User: What chemical problem does this site pose? The target is methylated-DNA--[protein]-cysteine S-methyltransferase from Pseudomonadota, and the design is a 63-residue minibinder.

Target: MKVYQARLVTPFAVLGILTDHEQLTGIDFLPVEATALEPQSLFAREVCAQLQAYLADSQFRFELPLLPRGTPYQQKVWQALLKIPAGQSESYGALASQLGSAPRAIGQACGANPIPVIIPCHRVLGKDGLGGFMNHSDGGALKIKRWLLEHEHVQLRPAG

Starting binder: DEALREFLKFQGRMFQRRLAKFLRDAKESGDSFEEIFERFKDLLKRFRKNFKISYKVFLKENQ

Predicted complex (target, then binder):
């Protein structure tokens, strides 16, 4: 059982905040019915404050120490994701070319992203639509991805 | 007072980490001095904005 340092209510999910000292290690999408939890530390409070600022203004830029645990390859992909600004998107293929990789491997690394929203895996799109998004129990993963992209004013096109 | 001191110490640690990251990124970027200086001004502006947000929350919780 995970010990969240905060549970932040948002329009699309309750965000479970996981930290290791003063570094952010994870954000879980919990059902909208999950109980809020006030931040349990100064760092968790800072994380929640910045998430709330992002909810109020999709152009807010997160400035938080991150410790996403994963393989060196996953870390490389997540670092590339962090460079995609709000309001923009990248394709899986474009990222694959940038990193000398393949689109399916990019997709797997995006799905393994332990800190969604802040590491913006939602800004990576498939050729013919949203592509995939992290596993979620309620509301469907793609509904959350769509919410975030619409919040950021990313234009979504079903076909060329 | 003691809560405020802890808050300020925390904000100081956050700034130090931001500055350390900035210096590493600047060294690795190959950007001109003017570009680096503009990014430093932007870092200060963003830190001030974030500090104001965090301070408002701190005041709310310590009233």
């Amino acid at each position: 059982m995970k010990v969240y340092q905060a549970r932040l209510v948002t329009p699309f999910a309750v965000l479970g905040i996981l930290t290791d000292h003063e570094q952010l290690t994870g954000i879980d999408f919990l059902p909208v019915e999950a109980t809020a939890l006030e931040p349990q530390s100064l760092f968790a409070r800072e994380v929640c404050a910045q998430l709330q600022a992002y909810l109020a203004d999709s152009q807010f830029r997160f400035e938080l120490p991150l410790l996403p645990r994963g393989t060196p390859y996953q870390q490389k992909v997540w670092q590339a994701l962090l460079k995609i600004p709000a309001g923009q998107s990248e394709s899986y293929g474009a990222l694959a070319s940038q990193l000398g990789s393949a689109p399916r491997a990019i997709g797997q690394a995006c799905g393994a992203n332990p800190i969604p929203v802040i590491i913006p895996c939602h800004r990576v799109l498939g050729k013919d639509g949203l592509g995939g998004f992290m596993n979620h129990s309620d509301g469907g993963a793609l509904k959350i991805k769509r919410w975030l992209l619409e919040h950021e004013h990313v234009q979504l096109r079903p076909a060329g | 007072d003691e809560a405020l001191r802890e808050f300020l110490k925390f904000q100081g640690r956050m700034f130090q980490r931001r500055l350390a990251k900035f210096l590493r990124d600047a060294k690795e970027s190959g950007d001109s001095f003017e570009e680096i200086f503009e990014r430093f001004k932007d870092l200060l502006k963003r830190f001030r904005k974030n500090f104001k947000i965090s301070y408002k929350v701190f005041l709310k919780e310590n009233q």

Advisor: The binder has to cover hydrophobic side chains that lie among charged ones. The target presents Leu42, Phe43, Phe60 and Pro65 alongside the acidic Glu22, Glu38, Glu46 and Glu63 and the basic Arg45 and Arg61, and the binder meets them with two helices. Nothing here is measured; all structures and effects on binding are predictions. Each mutant is compared with the reference, meaning the best design so far.

User: In the binder's first helix, Arg18 lies against target Glu63 and forms a salt bridge with it. What does R18M do?

Advisor: It ranks worse, so the starting design remains the reference. The mutant has no reliably predicted pose from which to read contacts. Removing a positive charge beside Glu63 is a plausible cause.

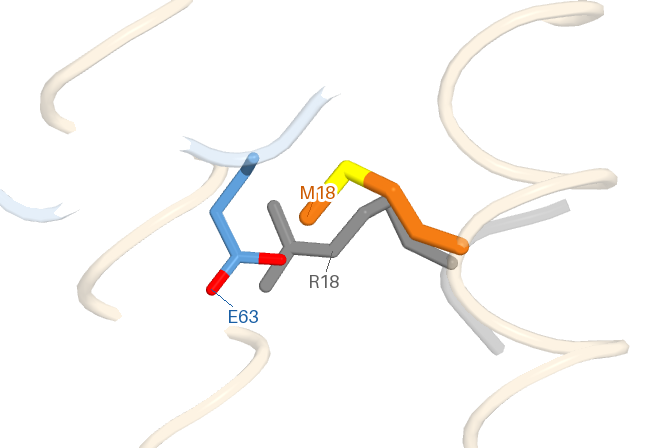
R18M beside target Glu63, with the old side chain in gray, the new one in orange and target residues in blue. In every panel, a dashed line is a polar contact in that particular model; the text goes by what most predictions agree on, which may be fewer bonds.

User: Next door, binder Arg17 hydrogen-bonds to the backbone of target Glu22 and touches Pro65. How does R17W fare?

Advisor: It comes out far ahead in the prediction and becomes the reference. Trp17 rests against target Glu63, Leu64 and Pro65. Its broad indole ring probably buries enough of this loop to outweigh the lost hydrogen bond.

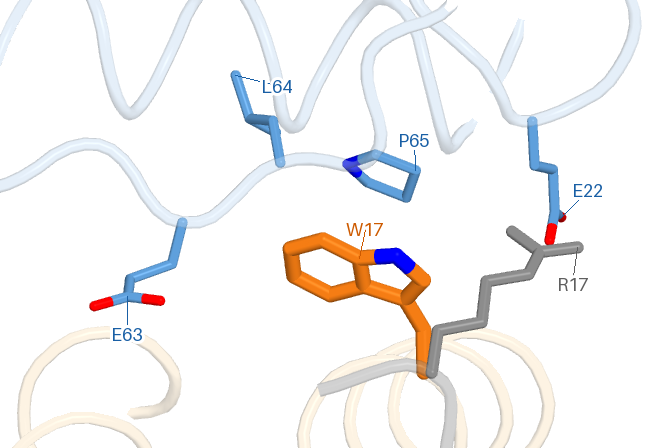
R17W with target Glu22, Glu63, Leu64 and Pro65.

User: With Trp17 in place, binder Arg18 still pairs with target Glu63. What about R18Y?

Advisor: The predicted effect is strongly negative, and Arg18 stays. Tyrosine still touches Glu63 but cannot form a salt bridge. Together with the methionine result, this suggests that positive charge matters more here than contact alone.

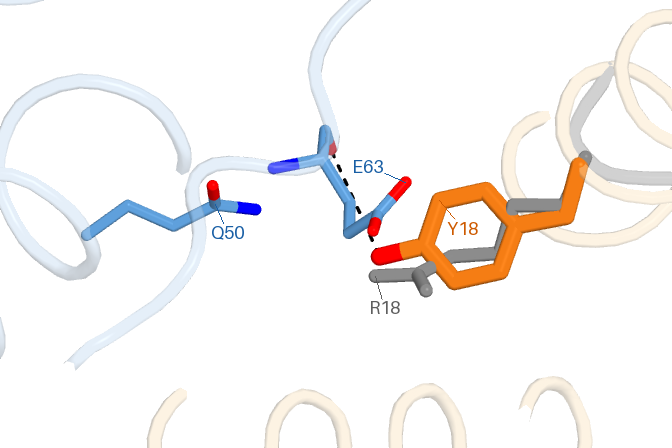
R18Y with target Gln50 and Glu63.

User: In the second helix, binder Asn50 sits against target Phe60. What happens with N50S?

Advisor: It ranks about the same and is not kept. Ser50 gives up Phe60 and hydrogen-bonds to target Glu46, which may be a roughly even trade.

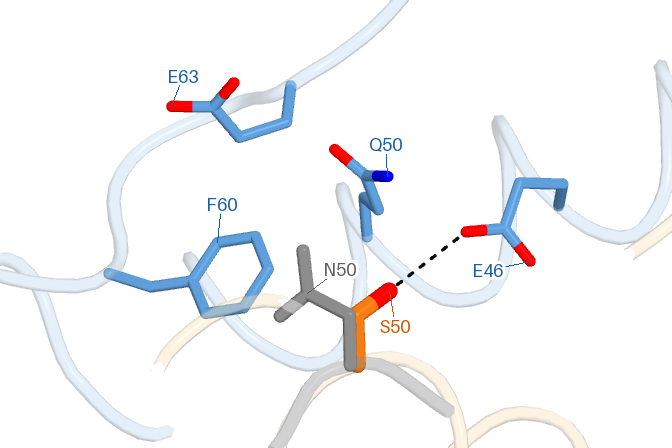
N50S with target Glu46, Gln50, Phe60 and Glu63.

User: Binder Arg46, also in the second helix, forms a salt bridge with target Glu63 while pressing against the like-charged Arg61. What does R46Q change?

Advisor: The prediction is essentially level, so the reference stands. Gln46 touches target Arg61 but leaves Glu63, and binder Arg13 loses its packing against target Glu22. Removing an attraction and a repulsion together may leave little net effect.

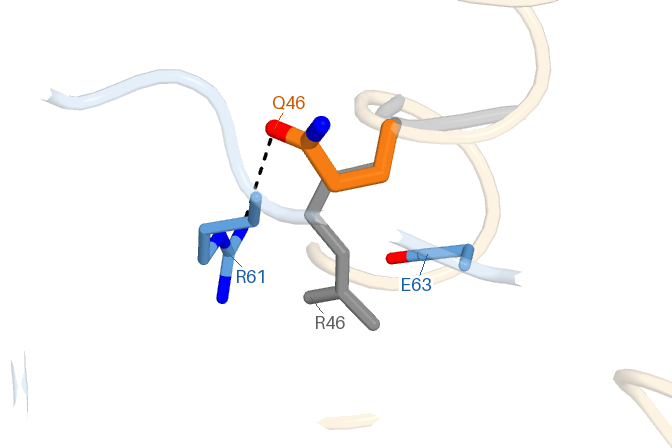
R46Q with target Arg61 and Glu63.

User: Phe7, in the binder's first helix, only grazes target Leu42. What about F7I?

Advisor: It is far inferior by the score, and Phe7 remains. Ile7 also grazes Leu42, so the local contact does not explain the result. Elsewhere, binder Arg46 loses target Arg61 and binder Asn50 loses target Phe60. The phenylalanine may help position the helices, and beta-branched isoleucine may do that less well.

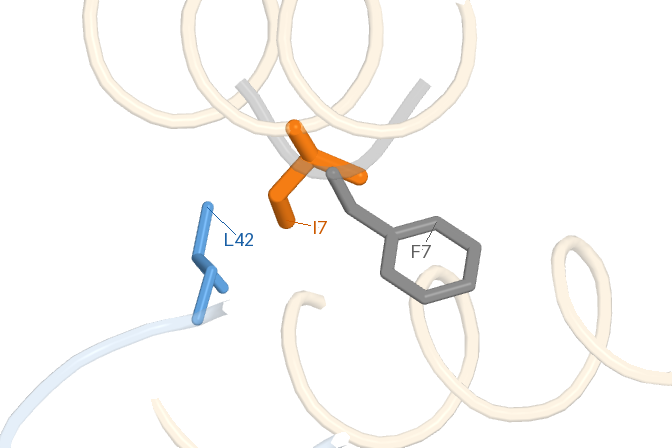
F7I beside target Leu42.

User: Binder Met14, in the first helix, nestles against target Phe43 and Pro65. How does M14W do?

Advisor: It comes out far behind in the prediction and is dropped. No dependable bound arrangement emerges. A rigid indole may simply be too large for a space that flexible methionine can fit.

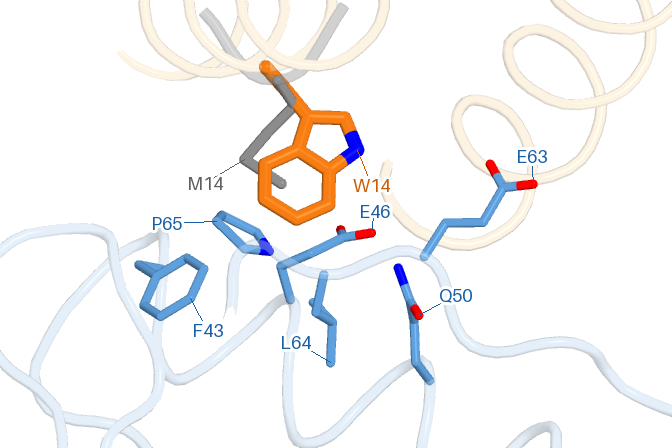
M14W with target Phe43, Glu46, Gln50, Glu63, Leu64 and Pro65.

User: And M14V, at that same contact with target Phe43 and Pro65?

Advisor: This also ranks far worse, so Met14 stays. The pose is again uncertain. Valine may be too short to reach both target residues, and it favors a helix less than methionine does. Hydrophobicity alone seems insufficient here.

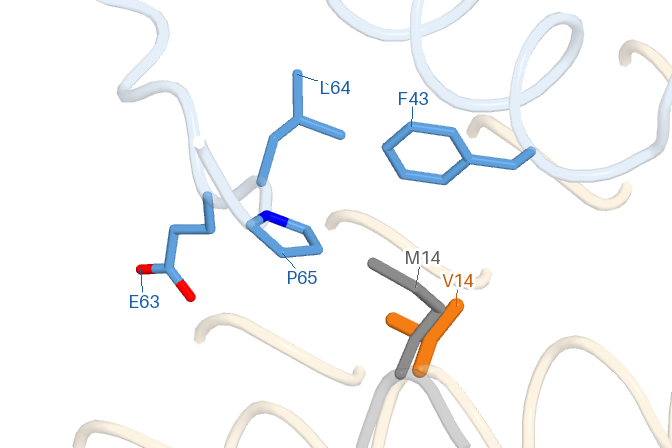
M14V with target Phe43, Glu63, Leu64 and Pro65.

User: Binder Trp17 covers target Glu63, Leu64 and Pro65. What is the effect of W17N?

Advisor: It is expected to hurt greatly, and the reference keeps tryptophan. Asn17 makes only a glancing contact with Pro65. A small polar side chain leaves the loop largely uncovered, supporting the idea that this position contributes through buried surface.

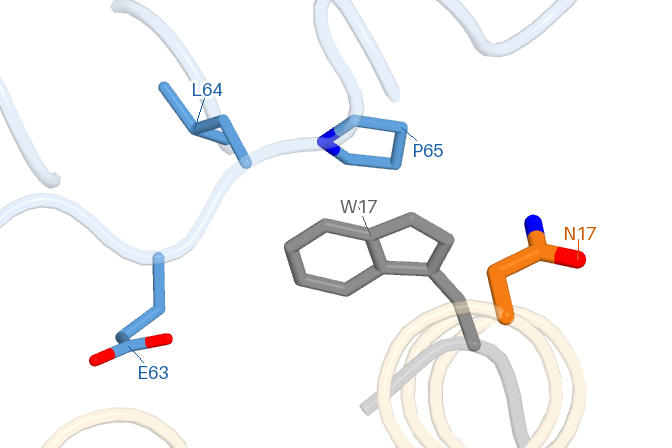
W17N with target Glu63, Leu64 and Pro65.

User: Suppose F7I, R46A and I53W come together. Binder Phe7 grazes target Leu42, binder Arg46 meets target Arg61 and Glu63, and Ile53 in the binder's second helix lightly brushes target Ala49, Ala53 and Phe60.

Advisor: The combination ranks far worse, and none of it is kept. Ile7 now sits against Leu42 and Trp53 against Ala49, while Ala46 has no lasting contact. Binder Asn50 leaves target Phe60, binder Ser54 loses its hydrogen bond to target Glu46, and binder Glu61 loses its packing against target Arg45. F7I is strongly unfavorable alone and could account for this, so the other mutations cannot be judged separately.

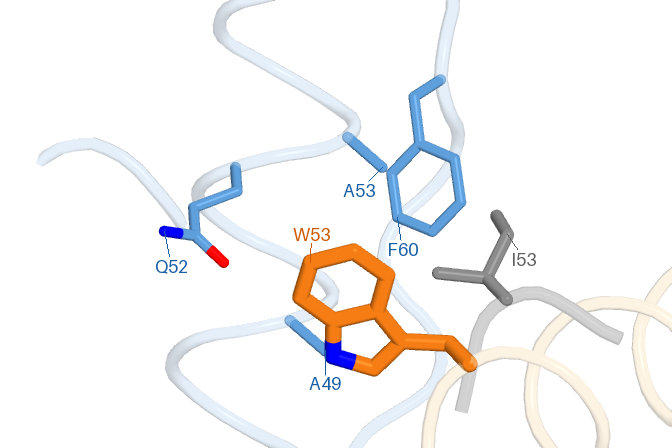
I53W with target Ala49, Gln52, Ala53 and Phe60.

User: Phe10, in the binder's first helix, is surrounded by target Glu22, Leu42, Phe43 and Glu46. What about F10H?

Advisor: The predicted effect is large and negative, so Phe10 stays. His10 retains Leu42 and Phe43 but loses both glutamates. The smaller, more polar ring probably fills this space less well and costs more to remove from water.

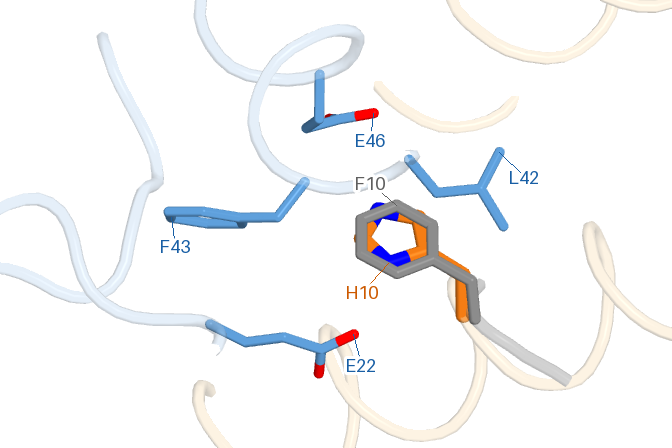
F10H with target Glu22, Leu42, Phe43 and Glu46.

User: Near the end of the second helix, binder Glu61 lies along target Arg45 and forms a salt bridge with it. How does E61A fare?

Advisor: It ranks better and becomes the reference, joining Trp17. Ala61 hardly reaches Arg45, so its contacts do not explain the gain. In the starting design, Glu61 also lies near target Glu38, and removing a negative charge from this acidic neighborhood may be worth more than the salt bridge.

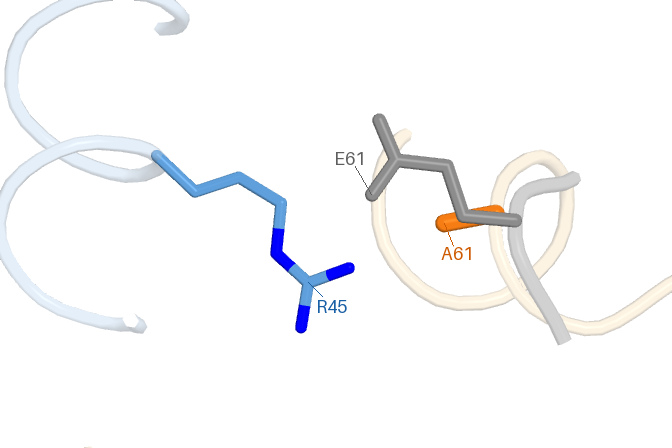
E61A beside target Arg45.

User: Gln11, in the binder's first helix, just skims target Glu46. What does Q11M do?

Advisor: The two designs are about equal by the score, and Gln11 is retained. Met11 likewise skims Glu46. Binder Met14 gains contact with target Glu22, binder Asn50 swaps target Phe60 for a hydrogen bond to Glu46, and binder Arg18 loses its salt bridge with target Glu63. These shifts may offset one another.

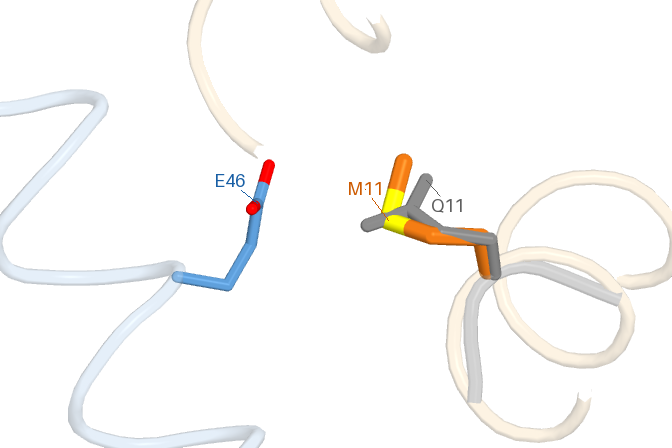
Q11M beside target Glu46.

User: Binder Arg46 still touches target Arg61 and pairs with Glu63. What about R46W?

Advisor: The predicted effect is neutral, so the reference is unchanged. Trp46 contacts target Gln50, Phe60, Arg61 and Glu63 and hydrogen-bonds to the Arg61 backbone. Binder Lys49 gains a salt bridge with target Asp57, binder Asn50 again trades Phe60 for Glu46, and binder Arg13 loses packing against target Glu22. The added contacts may only compensate for those given up, including the Arg46 salt bridge.

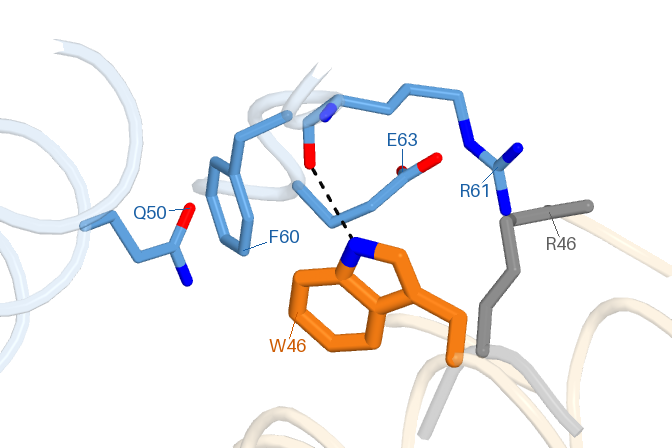
R46W with target Gln50, Phe60, Arg61 and Glu63.

User: What if F10M replaces the binder's ring among target Glu22, Leu42, Phe43 and Glu46?

Advisor: That mutant falls far behind in the prediction and is set aside. Met10 keeps those neighbors except Glu46. Binder Gln11 gains a hydrogen bond to target Glu46, and binder Met14 reaches target Leu64. With histidine also unfavorable, the position seems to need a side chain that is both flat and nonpolar.

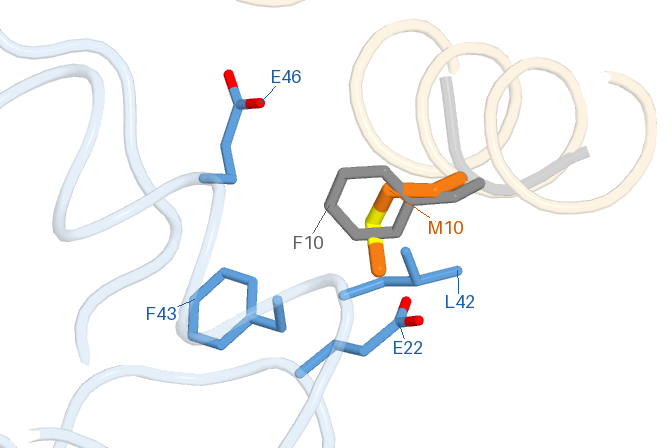
F10M with target Glu22, Leu42, Phe43 and Glu46.

User: Consider F33E, N50T and A61Y together, all in the binder's second helix. Phe33 has no persistent target contact, Asn50 rests on target Phe60, and Ala61 scarcely reaches target Arg45.

Advisor: The combination is superior by the score, and all three mutations enter the reference. Glu33 remains off the interface, Thr50 keeps the Phe60 contact, and Tyr61 lies against Arg45 while hydrogen-bonding to target Glu38. Tyrosine is a plausible contributor because it engages both charged residues without carrying a charge itself, but no mutant isolates its effect.

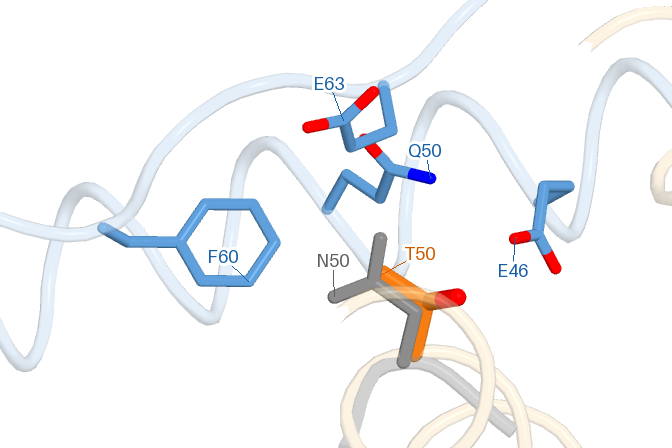
N50T with target Glu46, Gln50, Phe60 and Glu63.

User: In this reference, binder Arg46 pairs with target Glu63 and sits near Arg61. How does R46Q do in this setting?

Advisor: Once more it ranks about the same and is not adopted. Gln46 touches target Arg61, which also gains a salt bridge with binder Asp42. That pairing and the relief of repulsion may balance the loss of Glu63.

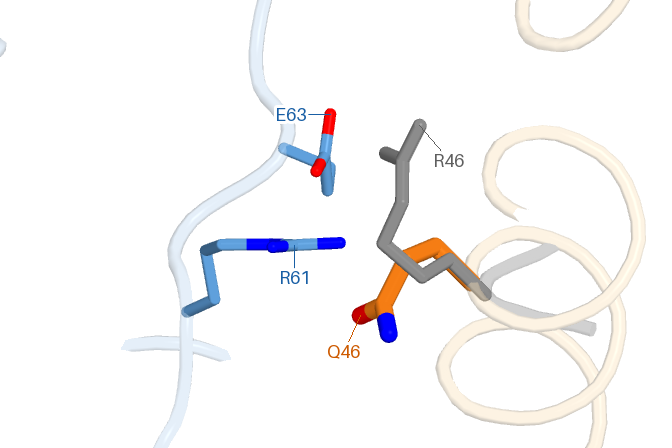
R46Q with target Arg61 and Glu63.

User: Binder Met14 still touches target Phe43 and Pro65. What about M14L?

Advisor: It is expected neither to help nor to hurt, so Met14 stays. Leu14 keeps Pro65 and meets target Glu46 in place of Phe43. Unlike valine or tryptophan, leucine is close to methionine in size and helix preference, which probably explains why it is tolerated.

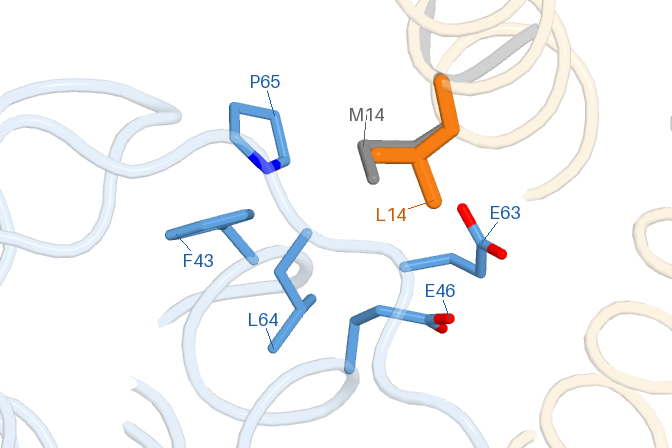
M14L with target Phe43, Glu46, Glu63, Leu64 and Pro65.

User: Which design is best overall?

Advisor: The one carrying R17W, F33E, N50T and E61Y, with position 61 changed by way of alanine. It ranks far better than the start, and its interface is predicted with confidence.

Final binder: DEALREFLKFQGRMFQWRLAKFLRDAKESGDSEEEIFERFKDLLKRFRKTFKISYKVFLKYNQ

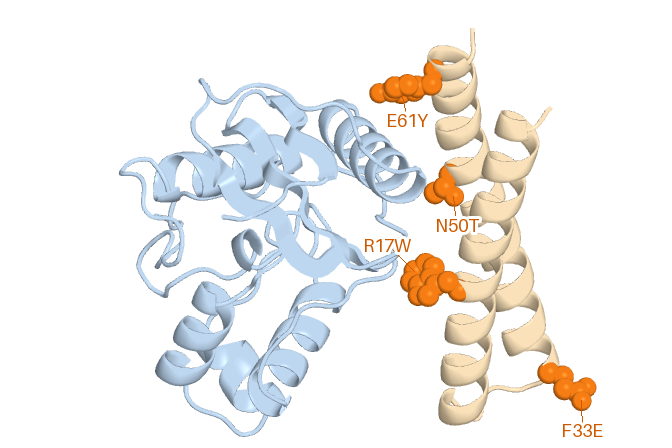
The whole final complex, with the target in pale blue, the binder in pale orange and side chains that differ from the start as orange spheres.

User: What does this target want from a binder?

Advisor: The predictions favor closely fitted hydrophobic side chains on the binder's first helix. Position 10 prefers phenylalanine against target Leu42 and Phe43. Position 14 takes a medium-sized chain, methionine or leucine, beside target Pro65. Tryptophan at 17, covering the target loop from Glu63 to Pro65, gives the largest predicted gain from a single mutation. Arginine is favored at 18 near target Glu63, although the final model shows contact there without a salt bridge. Binder Phe7 is worth keeping despite its slight contact.

The second helix appears more tolerant. Position 46 accepts arginine, glutamine or tryptophan, and position 50 accepts small polar residues. At 61, near target Glu38 and Arg45, an uncharged residue is favored over glutamate. The final model also pairs binder Arg13, Ile53, Ser54 and Val57 with target Glu22, Phe60, Glu46 and Arg45, respectively, though none is mutated alone.

The predictions argue against isoleucine at 7, histidine or methionine at 10, very bulky or short branched residues at 14, a small polar residue at 17, and loss of the charge at 18. On this surface, an extra contact or salt bridge is not enough reason to expect tighter binding, since the side chain also has to suit the shape and charge around it.